Designing a nanobody against protein SCO1/2

The target is protein SCO1/2 from Acetobacteraceae, possibly a single domain of it, and the binder is a 119-residue nanobody. All structures here are predictions, and each verdict on binding is computed from them rather than measured.

Target sequence: MNRRAFVKAGLAAAAAPLALPLTAQTATFTSRGANYFTDAVVTTHEGRQARFYTDLLKNRRVIINFVFVGCTDICDSVTQNLVAVQELLGDRVGRDIFMYSISLLPDFDTPEVLKDYAERFAVKPGWSFLTGQPAEIDLLRWRLGFADIDPERDANIFEHAAMLRIGEERLDRWAMAAALLAPESLVGTINRVLPPPRAL

Starting design: QVQLVESGGGLVQAGGSLRLSCGASGTLSELNLIGWYRQASGKQRELVASITRKGYPSYADSVKGRFTISRDNAKNTVYLQMNSLKPEDTAVYYCKAVRATYTSNYHYWGQGTQVTVSS

Co-folded model of the target and the binder:
Amino acid sequence: MNRRAFVKAGLAAAAAPLALPLTAQTATFTSRGANYFTDAVVTTHEGRQARFYTDLLKNRRVIINFVFVGCTDICDSVTQNLVAVQELLGDRVGRDIFMYSISLLPDFDTPEVLKDYAERFAVKPGWSFLTGQPAEIDLLRWRLGFADIDPERDANIFEHAAMLRIGEERLDRWAMAAALLAPESLVGTINRVLPPPRAL
Amino acid sequence: QVQLVESGGGLVQAGGSLRLSCGASGTLSELNLIGWYRQASGKQRELVASITRKGYPSYADSVKGRFTISRDNAKNTVYLQMNSLKPEDTAVYYCKAVRATYTSNYHYWGQGTQVTVSS
Repeated sequence: MNRRAFVKAGLAAAAAPLALPLTAQTATFTSRGANYFTDAVVTTHEGRQARFYTDLLKNRRVIINFVFVGCTDICDSVTQNLVAVQELLGDRVGRDIFMYSISLLPDFDTPEVLKDYAERFAVKPGWSFLTGQPAEIDLLRWRLGFADIDPERDANIFEHAAMLRIGEERLDRWAMAAALLAPESLVGTINRVLPPPRAL
Repeated sequence: QVQLVESGGGLVQAGGSLRLSCGASGTLSELNLIGWYRQASGKQRELVASITRKGYPSYADSVKGRFTISRDNAKNTVYLQMNSLKPEDTAVYYCKAVRATYTSNYHYWGQGTQVTVSS
């Protein structure tokens, strides 16, 4: 996983836009696209189907975590923490930031199960809970960086539930954060990675 | 290793009731999720109801208000109370559970029990 001053696919943009080289030599941020993030079909807790990259990630600013409903200790704590984050971000969620919680156990986490879960925490619009085919969700997990090179640690779905991925897809600008940090600290990180839109 | 054994299926008239039981050979409290799936002839298997370790239930829209899932940790058993049965509820009903540890995820299925609802 990768860098800056110059990193390609994960490249630091125009941190120093000195000269504009030709296409493959250009030192600009570029999105990784559907080939990297996949266009797996996912279903929201409200029963709507979407292509993950094309409909949910492309040109969007996102906060992503993984969850499963049976994980009643750490996942519930993370979800409750993210409710506080959604409150602090206010109108930005659903306008310039979209929140996605992706199931680690999609066979059990049907749209109806996820809907009941979201209602239990009083989740507001702009935050979608996603399920889908297990193999496709597992690939998404790896491509979103919720993975460990050690197979035994990677099999621990509780570790994957403890992290957030924050990013602006178009700029290939991403950060990971521990999901149980204080909500104000998380919003600070979110505002650094995803600064509020400029006023006119 | 956990074995799941379903019982309580059978033939019932429309409007009737059945209670399915899923007995677990291990400690039920170690299972993160347990639930009931059904598969009608020629159709894909669908989740009917699930219950978490803390007792939070969820239901498919098609059974909400008619079916109730519950767990009894002392008996290592999960129940599905099915009321107001319809011919559309005819299917093989399967119990499924997940036990997640920090080193492995284990998935367990029962062998299934037939429920037939006659009109």

Residues are numbered sequentially along each chain, with no antibody numbering scheme.

In the starting design, the binder's Leu33, Tyr37, Ser50, Lys96 and Val98 surround Phe108, in a target loop. From CDR2, Arg53 and Lys54 form salt bridges with target Asp73. Binder Ser58 and Lys64 engage target Asp116, while binder Asp61 lies near the like-charged target Glu112. In CDR3, Ala100, Tyr102 and Asn105 meet target Phe158, Asn156 and Ile157, respectively. Each variant makes one or more swaps in the best design so far and is compared with it.

1. Problem: What do Tyr102Met and His107Tyr do together in CDR3?

Solution: Predicted affinity is essentially unchanged. Met102 keeps the backbone hydrogen bond to target Asn156 but gives up the tyrosine's packing against it. Tyr107 rests on target Leu105, which the histidine only grazed, and binder Ser50 loses touch with target Phe108. These changes may cancel, or each may matter little. The starting design stays.

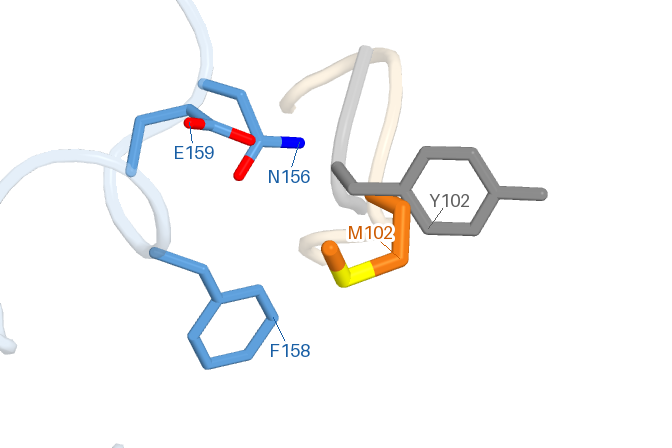
Tyr102Met near target Asn156, Phe158 and Glu159, with the old side chain gray, the new one orange and the target's residues blue. These views use one predicted model apiece and draw its polar contacts as dashes; some don't hold up in repeat predictions, and the text doesn't count them.

2. Problem: How does Tyr102Gly, which removes the side chain altogether, affect the design?

Solution: The swap is predicted to be neutral and is not kept. Packing against target Asn156 disappears, but the hydrogen bond remains because it uses the binder's backbone. The ring therefore seems to contribute little.

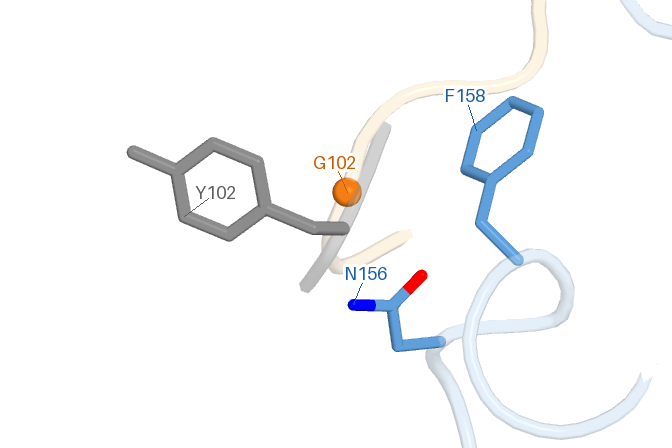
Tyr102Gly beside target Asn156 and Phe158.

3. Problem: What follows from Asn105Phe, a change from polar to aromatic in CDR3?

Solution: Predicted affinity increases greatly. The asparagine lay against target Ile157 alone, whereas the phenylalanine also reaches target Phe68, Leu104 and Leu105. Binder Tyr102 gains a backbone-to-backbone hydrogen bond with target Ile157. A nonpolar side chain probably suits this greasy patch because it can be buried without stranding polar groups away from water. This variant becomes the best design so far.

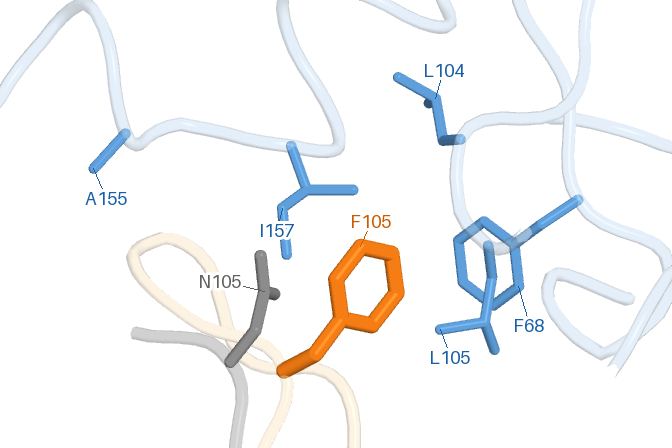
Asn105Phe with target Phe68, Leu104, Leu105 and Ile157.

4. Problem: What is the effect of Lys96Tyr at the base of CDR3?

Solution: Predicted binding is much weaker, and the swap is dropped. The lysine lay against target Phe108, but the variant has no reliable pose from which to read new contacts. A rigid ring may not fit where the slender, flexible lysine does.

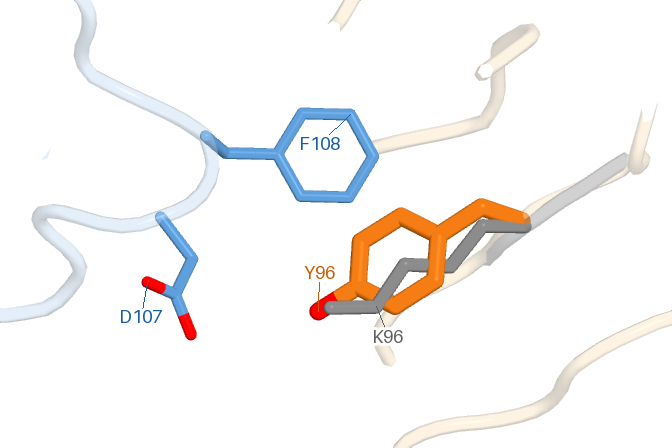
Lys96Tyr near target Asp107 and Phe108, with the variant laid onto the earlier design's pose.

5. Problem: How do the neighboring CDR3 swaps Tyr102Ser and Thr103Arg fare?

Solution: The pair comes out ahead in the prediction. Tyr102 leaned on target Asn156 and Phe158 and had a backbone hydrogen bond to Ile157, while Ser102 only brushes this area. Arg103, like the threonine before it, hardly reaches target Ala155. The contacts do not explain the gain, and neither swap can be credited alone. Both join Phe105 in the best design so far.

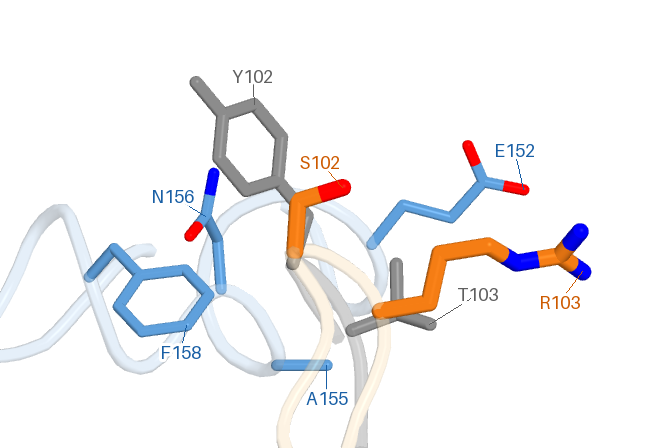
Tyr102Ser and Thr103Arg near target Glu152, Ala155, Asn156 and Phe158.

6. Problem: What happens with Asn32Tyr in CDR1?

Solution: Computed binding goes down sharply. The asparagine sat against target Gly70 and hydrogen-bonded to its backbone. The tyrosine spreads over target Phe68, Gly70, Cys71 and Phe158 but loses that bond, and binder Ala100 parts from Phe158. New polar links elsewhere, including salt bridges to target Asp116 and Glu152, do not compensate. A compact hydrogen-bonding side chain appears to suit this spot, and Asn32 stays.

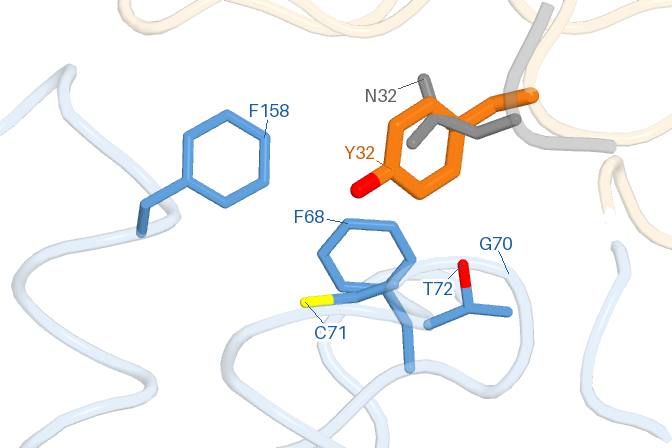
Asn32Tyr with target Phe68, Gly70, Cys71, Thr72 and Phe158.

7. Problem: How does Phe105Ile, from aromatic to branched aliphatic, compare?

Solution: Predicted binding is about as strong as before. Isoleucine holds on to target Leu105 and Ile157 but not Phe68 or Leu104, and binder Ala100 also lets go of Phe68. This suggests that nonpolar cover of Leu105 and Ile157 matters more than the ring itself. Phe105 is retained.

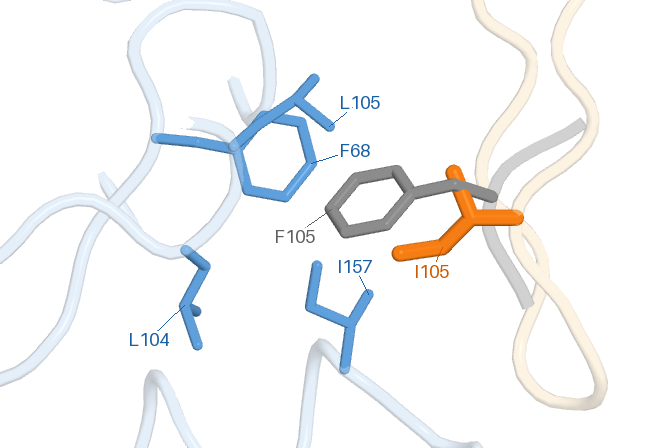
Phe105Ile with target Phe68, Leu104, Leu105 and Ile157.

8. Problem: What do Thr52Arg and Tyr59Gln do in CDR2?

Solution: Together they are predicted to be strongly deleterious, and neither is kept. Thr52 rested against target Val69, and Tyr59 lay at the fringe of target Glu112 and Asp116. The variant cannot be placed with confidence. A long, charged arginine may crowd the nonpolar Val69, but the two effects cannot be separated.

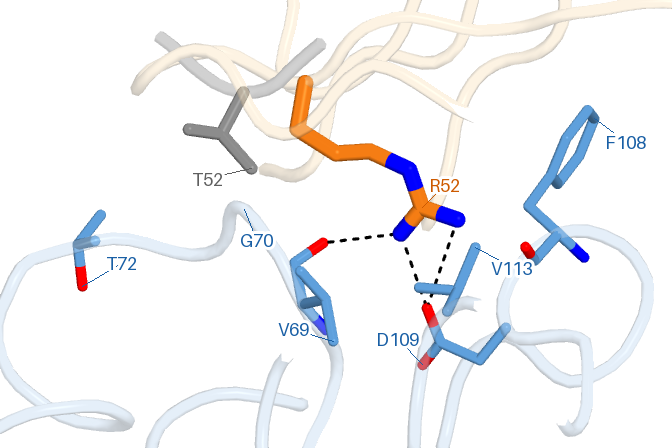
Thr52Arg near target Val69, Gly70, Thr72 and Phe108.

9. Problem: What comes of adding a negative charge to CDR3 with Ser102Glu?

Solution: Computed binding holds level. Glutamate settles against target Asn156, where serine had only glancing contact, but forms no salt bridge. As with the earlier tyrosine, packing here seems to add little. Ser102 stays.

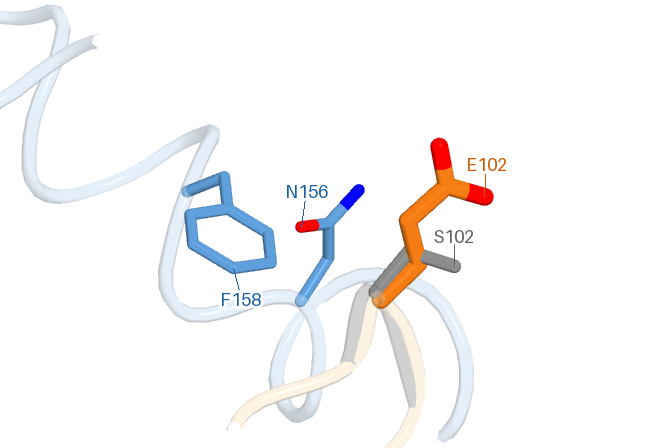
Ser102Glu beside target Asn156 and Phe158.

10. Problem: How does the design respond to Leu33Phe in CDR1?

Solution: Predicted affinity decreases steeply. Leucine touched both target Gly70 and Phe108. The phenylalanine finds no consistent contact, and the binder shifts to a different pose. The ring is probably the wrong size or shape for the space between these target loops, so Leu33 is kept.

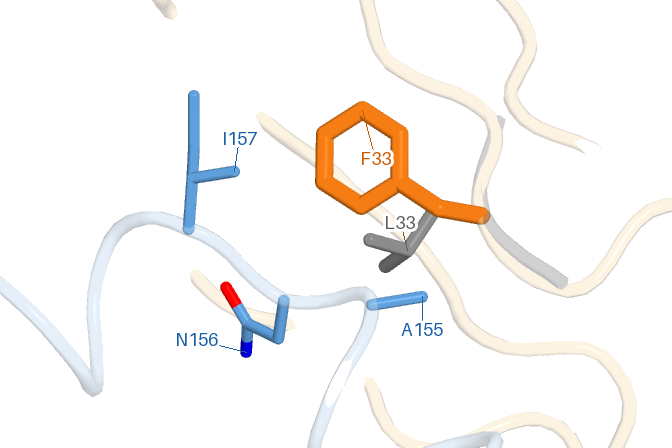
Leu33Phe with target Ala155, Asn156 and Ile157, the old binder laid onto the new pose.

11. Problem: What is the result of Ser58His in CDR2 with Ser102Trp in CDR3?

Solution: This variant comes out behind in the prediction. His58 keeps the serine's contact with target Val113 and hydrogen bond to Asp116, and adds contact with Glu112. Trp102 turns a light touch into packing on target Asn156 and backbone bonds with Asn156 and Ile157. Salt bridges also form with target Asp73 and Glu152. However, binder Tyr37 loses its hydrogen bond to the backbone of target Asp107, while binder Leu47 and Lys96 leave target Thr110 and Phe108. Loosening the grip on that loop may outweigh the gains, though either swap could be responsible. Both are discarded.

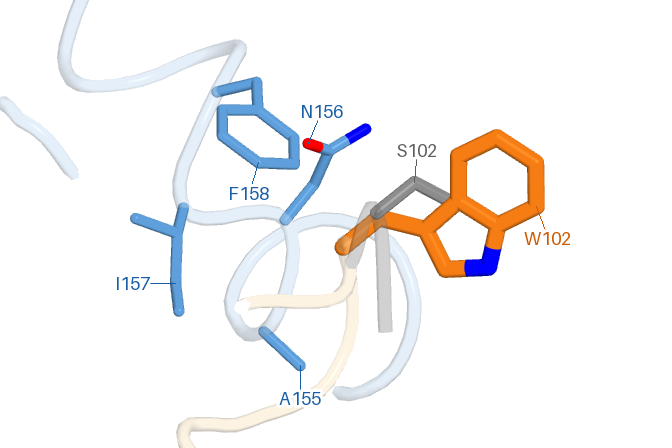
Ser102Trp with target Ala155, Asn156, Ile157 and Phe158.

12. Problem: What happens when Leu33Phe is combined with Ser102Lys?

Solution: Predicted binding is far weaker. This time Phe33 keeps the leucine's contacts with target Gly70 and Phe108 and adds Val69 and Leu105. Lys102 goes beyond the serine's faint contacts, lying on target Phe158 and forming a backbone bond with Ile157, and binder Arg103 pairs with target Glu152. These contacts do not account for the loss. Leu33Phe is the likelier cause, since it does similar harm alone. Neither swap is carried forward.

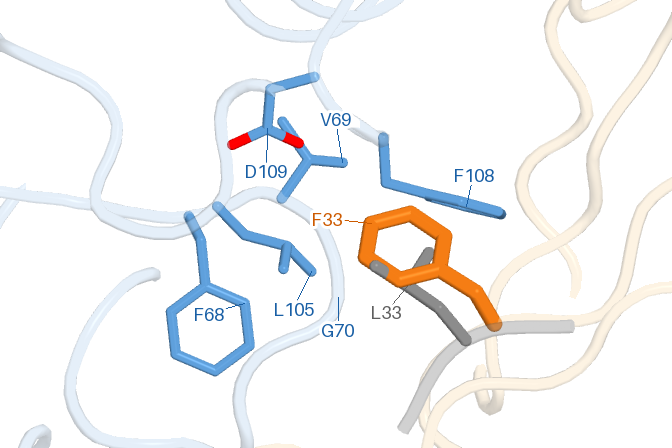
Leu33Phe with target Val69, Gly70, Leu105 and Phe108.

13. Problem: How do the enlargements Ser50Asn and Tyr59Trp play out in CDR2?

Solution: Computed binding goes down by a wide margin. Ser50 sat against target Phe108, which Asn50 only skims, and Trp59 remains as peripheral to target Glu112 and Asp116 as the tyrosine was. Binder Leu47 loses target Phe108, and binder Ser58 loses its hydrogen bond to target Asp116, although salt bridges form with Asp73 and Asp116. Disturbed packing around Phe108 is a plausible cause, but neither swap is tested alone. The pair is set aside.

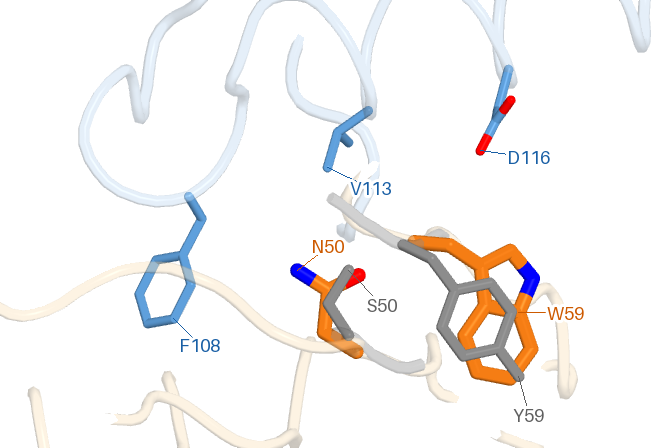
Ser50Asn and Tyr59Trp near target Phe108, Val113 and Asp116.

14. Problem: What do Gly35Pro in CDR1 and Phe105Arg in CDR3 bring?

Solution: The pair is predicted to be highly deleterious and is not adopted. Gly35 lay at the edge of target Phe108, and Phe105 covered target Phe68, Leu104, Leu105 and Ile157. No dependable pose emerges for the variant. Arginine would bring charge into a nonpolar patch, and proline could distort the binder's strand, so either might explain the result.

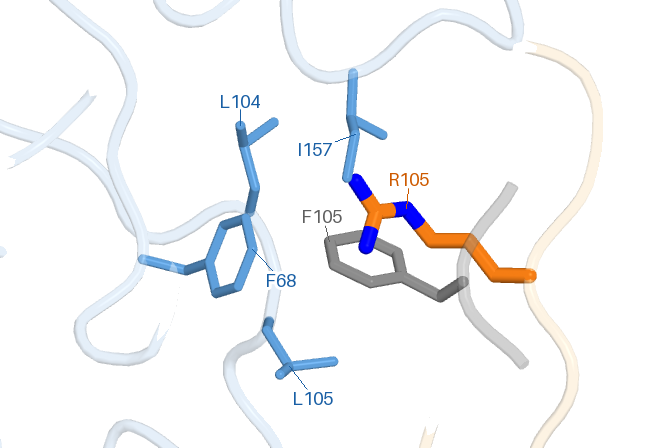
Phe105Arg near target Phe68, Leu104, Leu105 and Ile157, with the variant laid onto the earlier design's pose.

15. Problem: What does trimming CDR3 with Ser104Gly do?

Solution: Predicted affinity increases. Serine scarcely met target Ala155, whereas glycine forms a backbone-to-backbone hydrogen bond with it. Binder Ser102 gains a similar bond with target Asn156. Glycine's flexibility probably lets the loop line up with the target's main chain. The swap is kept.

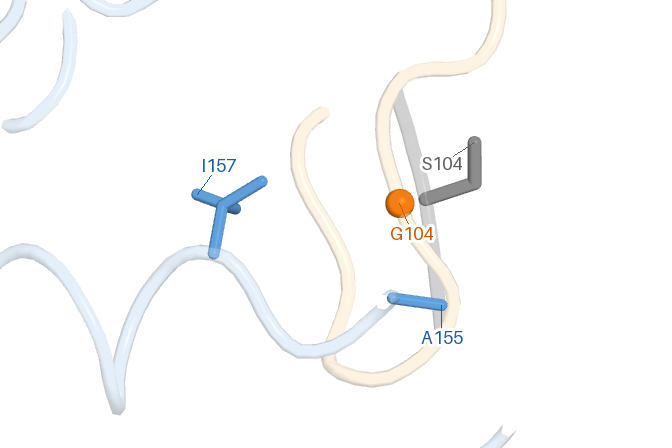
Ser104Gly beside target Ala155 and Ile157.

The best design overall is variant 15, carrying Tyr102Ser, Thr103Arg, Ser104Gly and Asn105Phe. Its predicted binding is far stronger than the starting design's, and its interface is modelled with confidence.

Final design: QVQLVESGGGLVQAGGSLRLSCGASGTLSELNLIGWYRQASGKQRELVASITRKGYPSYADSVKGRFTISRDNAKNTVYLQMNSLKPEDTAVYYCKAVRATSRGFYHYWGQGTQVTVSS

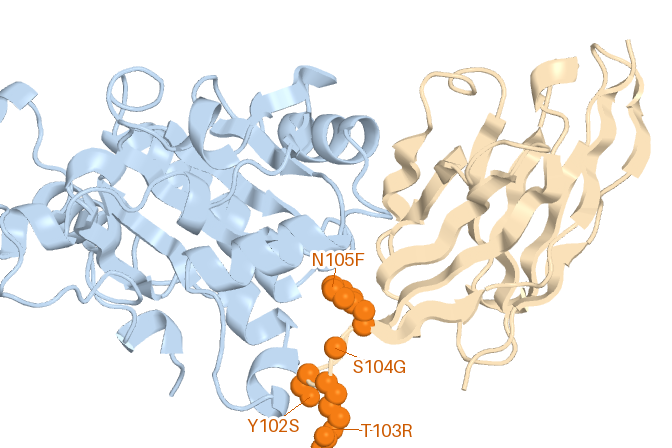
The whole final complex, with the target pale blue, the binder pale orange and the side chains that differ from the start as orange spheres.

For this target, the predictions favor a hydrophobic side chain, phenylalanine or isoleucine, at binder position 105 to cover target Leu105 and Ile157. They favor glycine at 104, with the CDR3 backbone bonding to target Ala155 and Asn156. Position 102 accepts varied side chains, and serine there is favored as a pair with Arg103.

The predictions also favor preserving the fit of binder Leu33, Tyr37, Leu47, Ser50, Lys96 and Val98 around target Phe108, and of the small, polar Asn32 against target Gly70. Binder Arg53 and Ser58 retain polar links to target Asp73 and Asp116. Aromatic swaps at 32, 33 and 96 are the clearest things to avoid. Bulkier residues at 50, 52 and 58, changes at 59, proline at 35 and arginine at 105 are suspect, though tested only in pairs. Extra contacts alone do not ensure stronger predicted binding.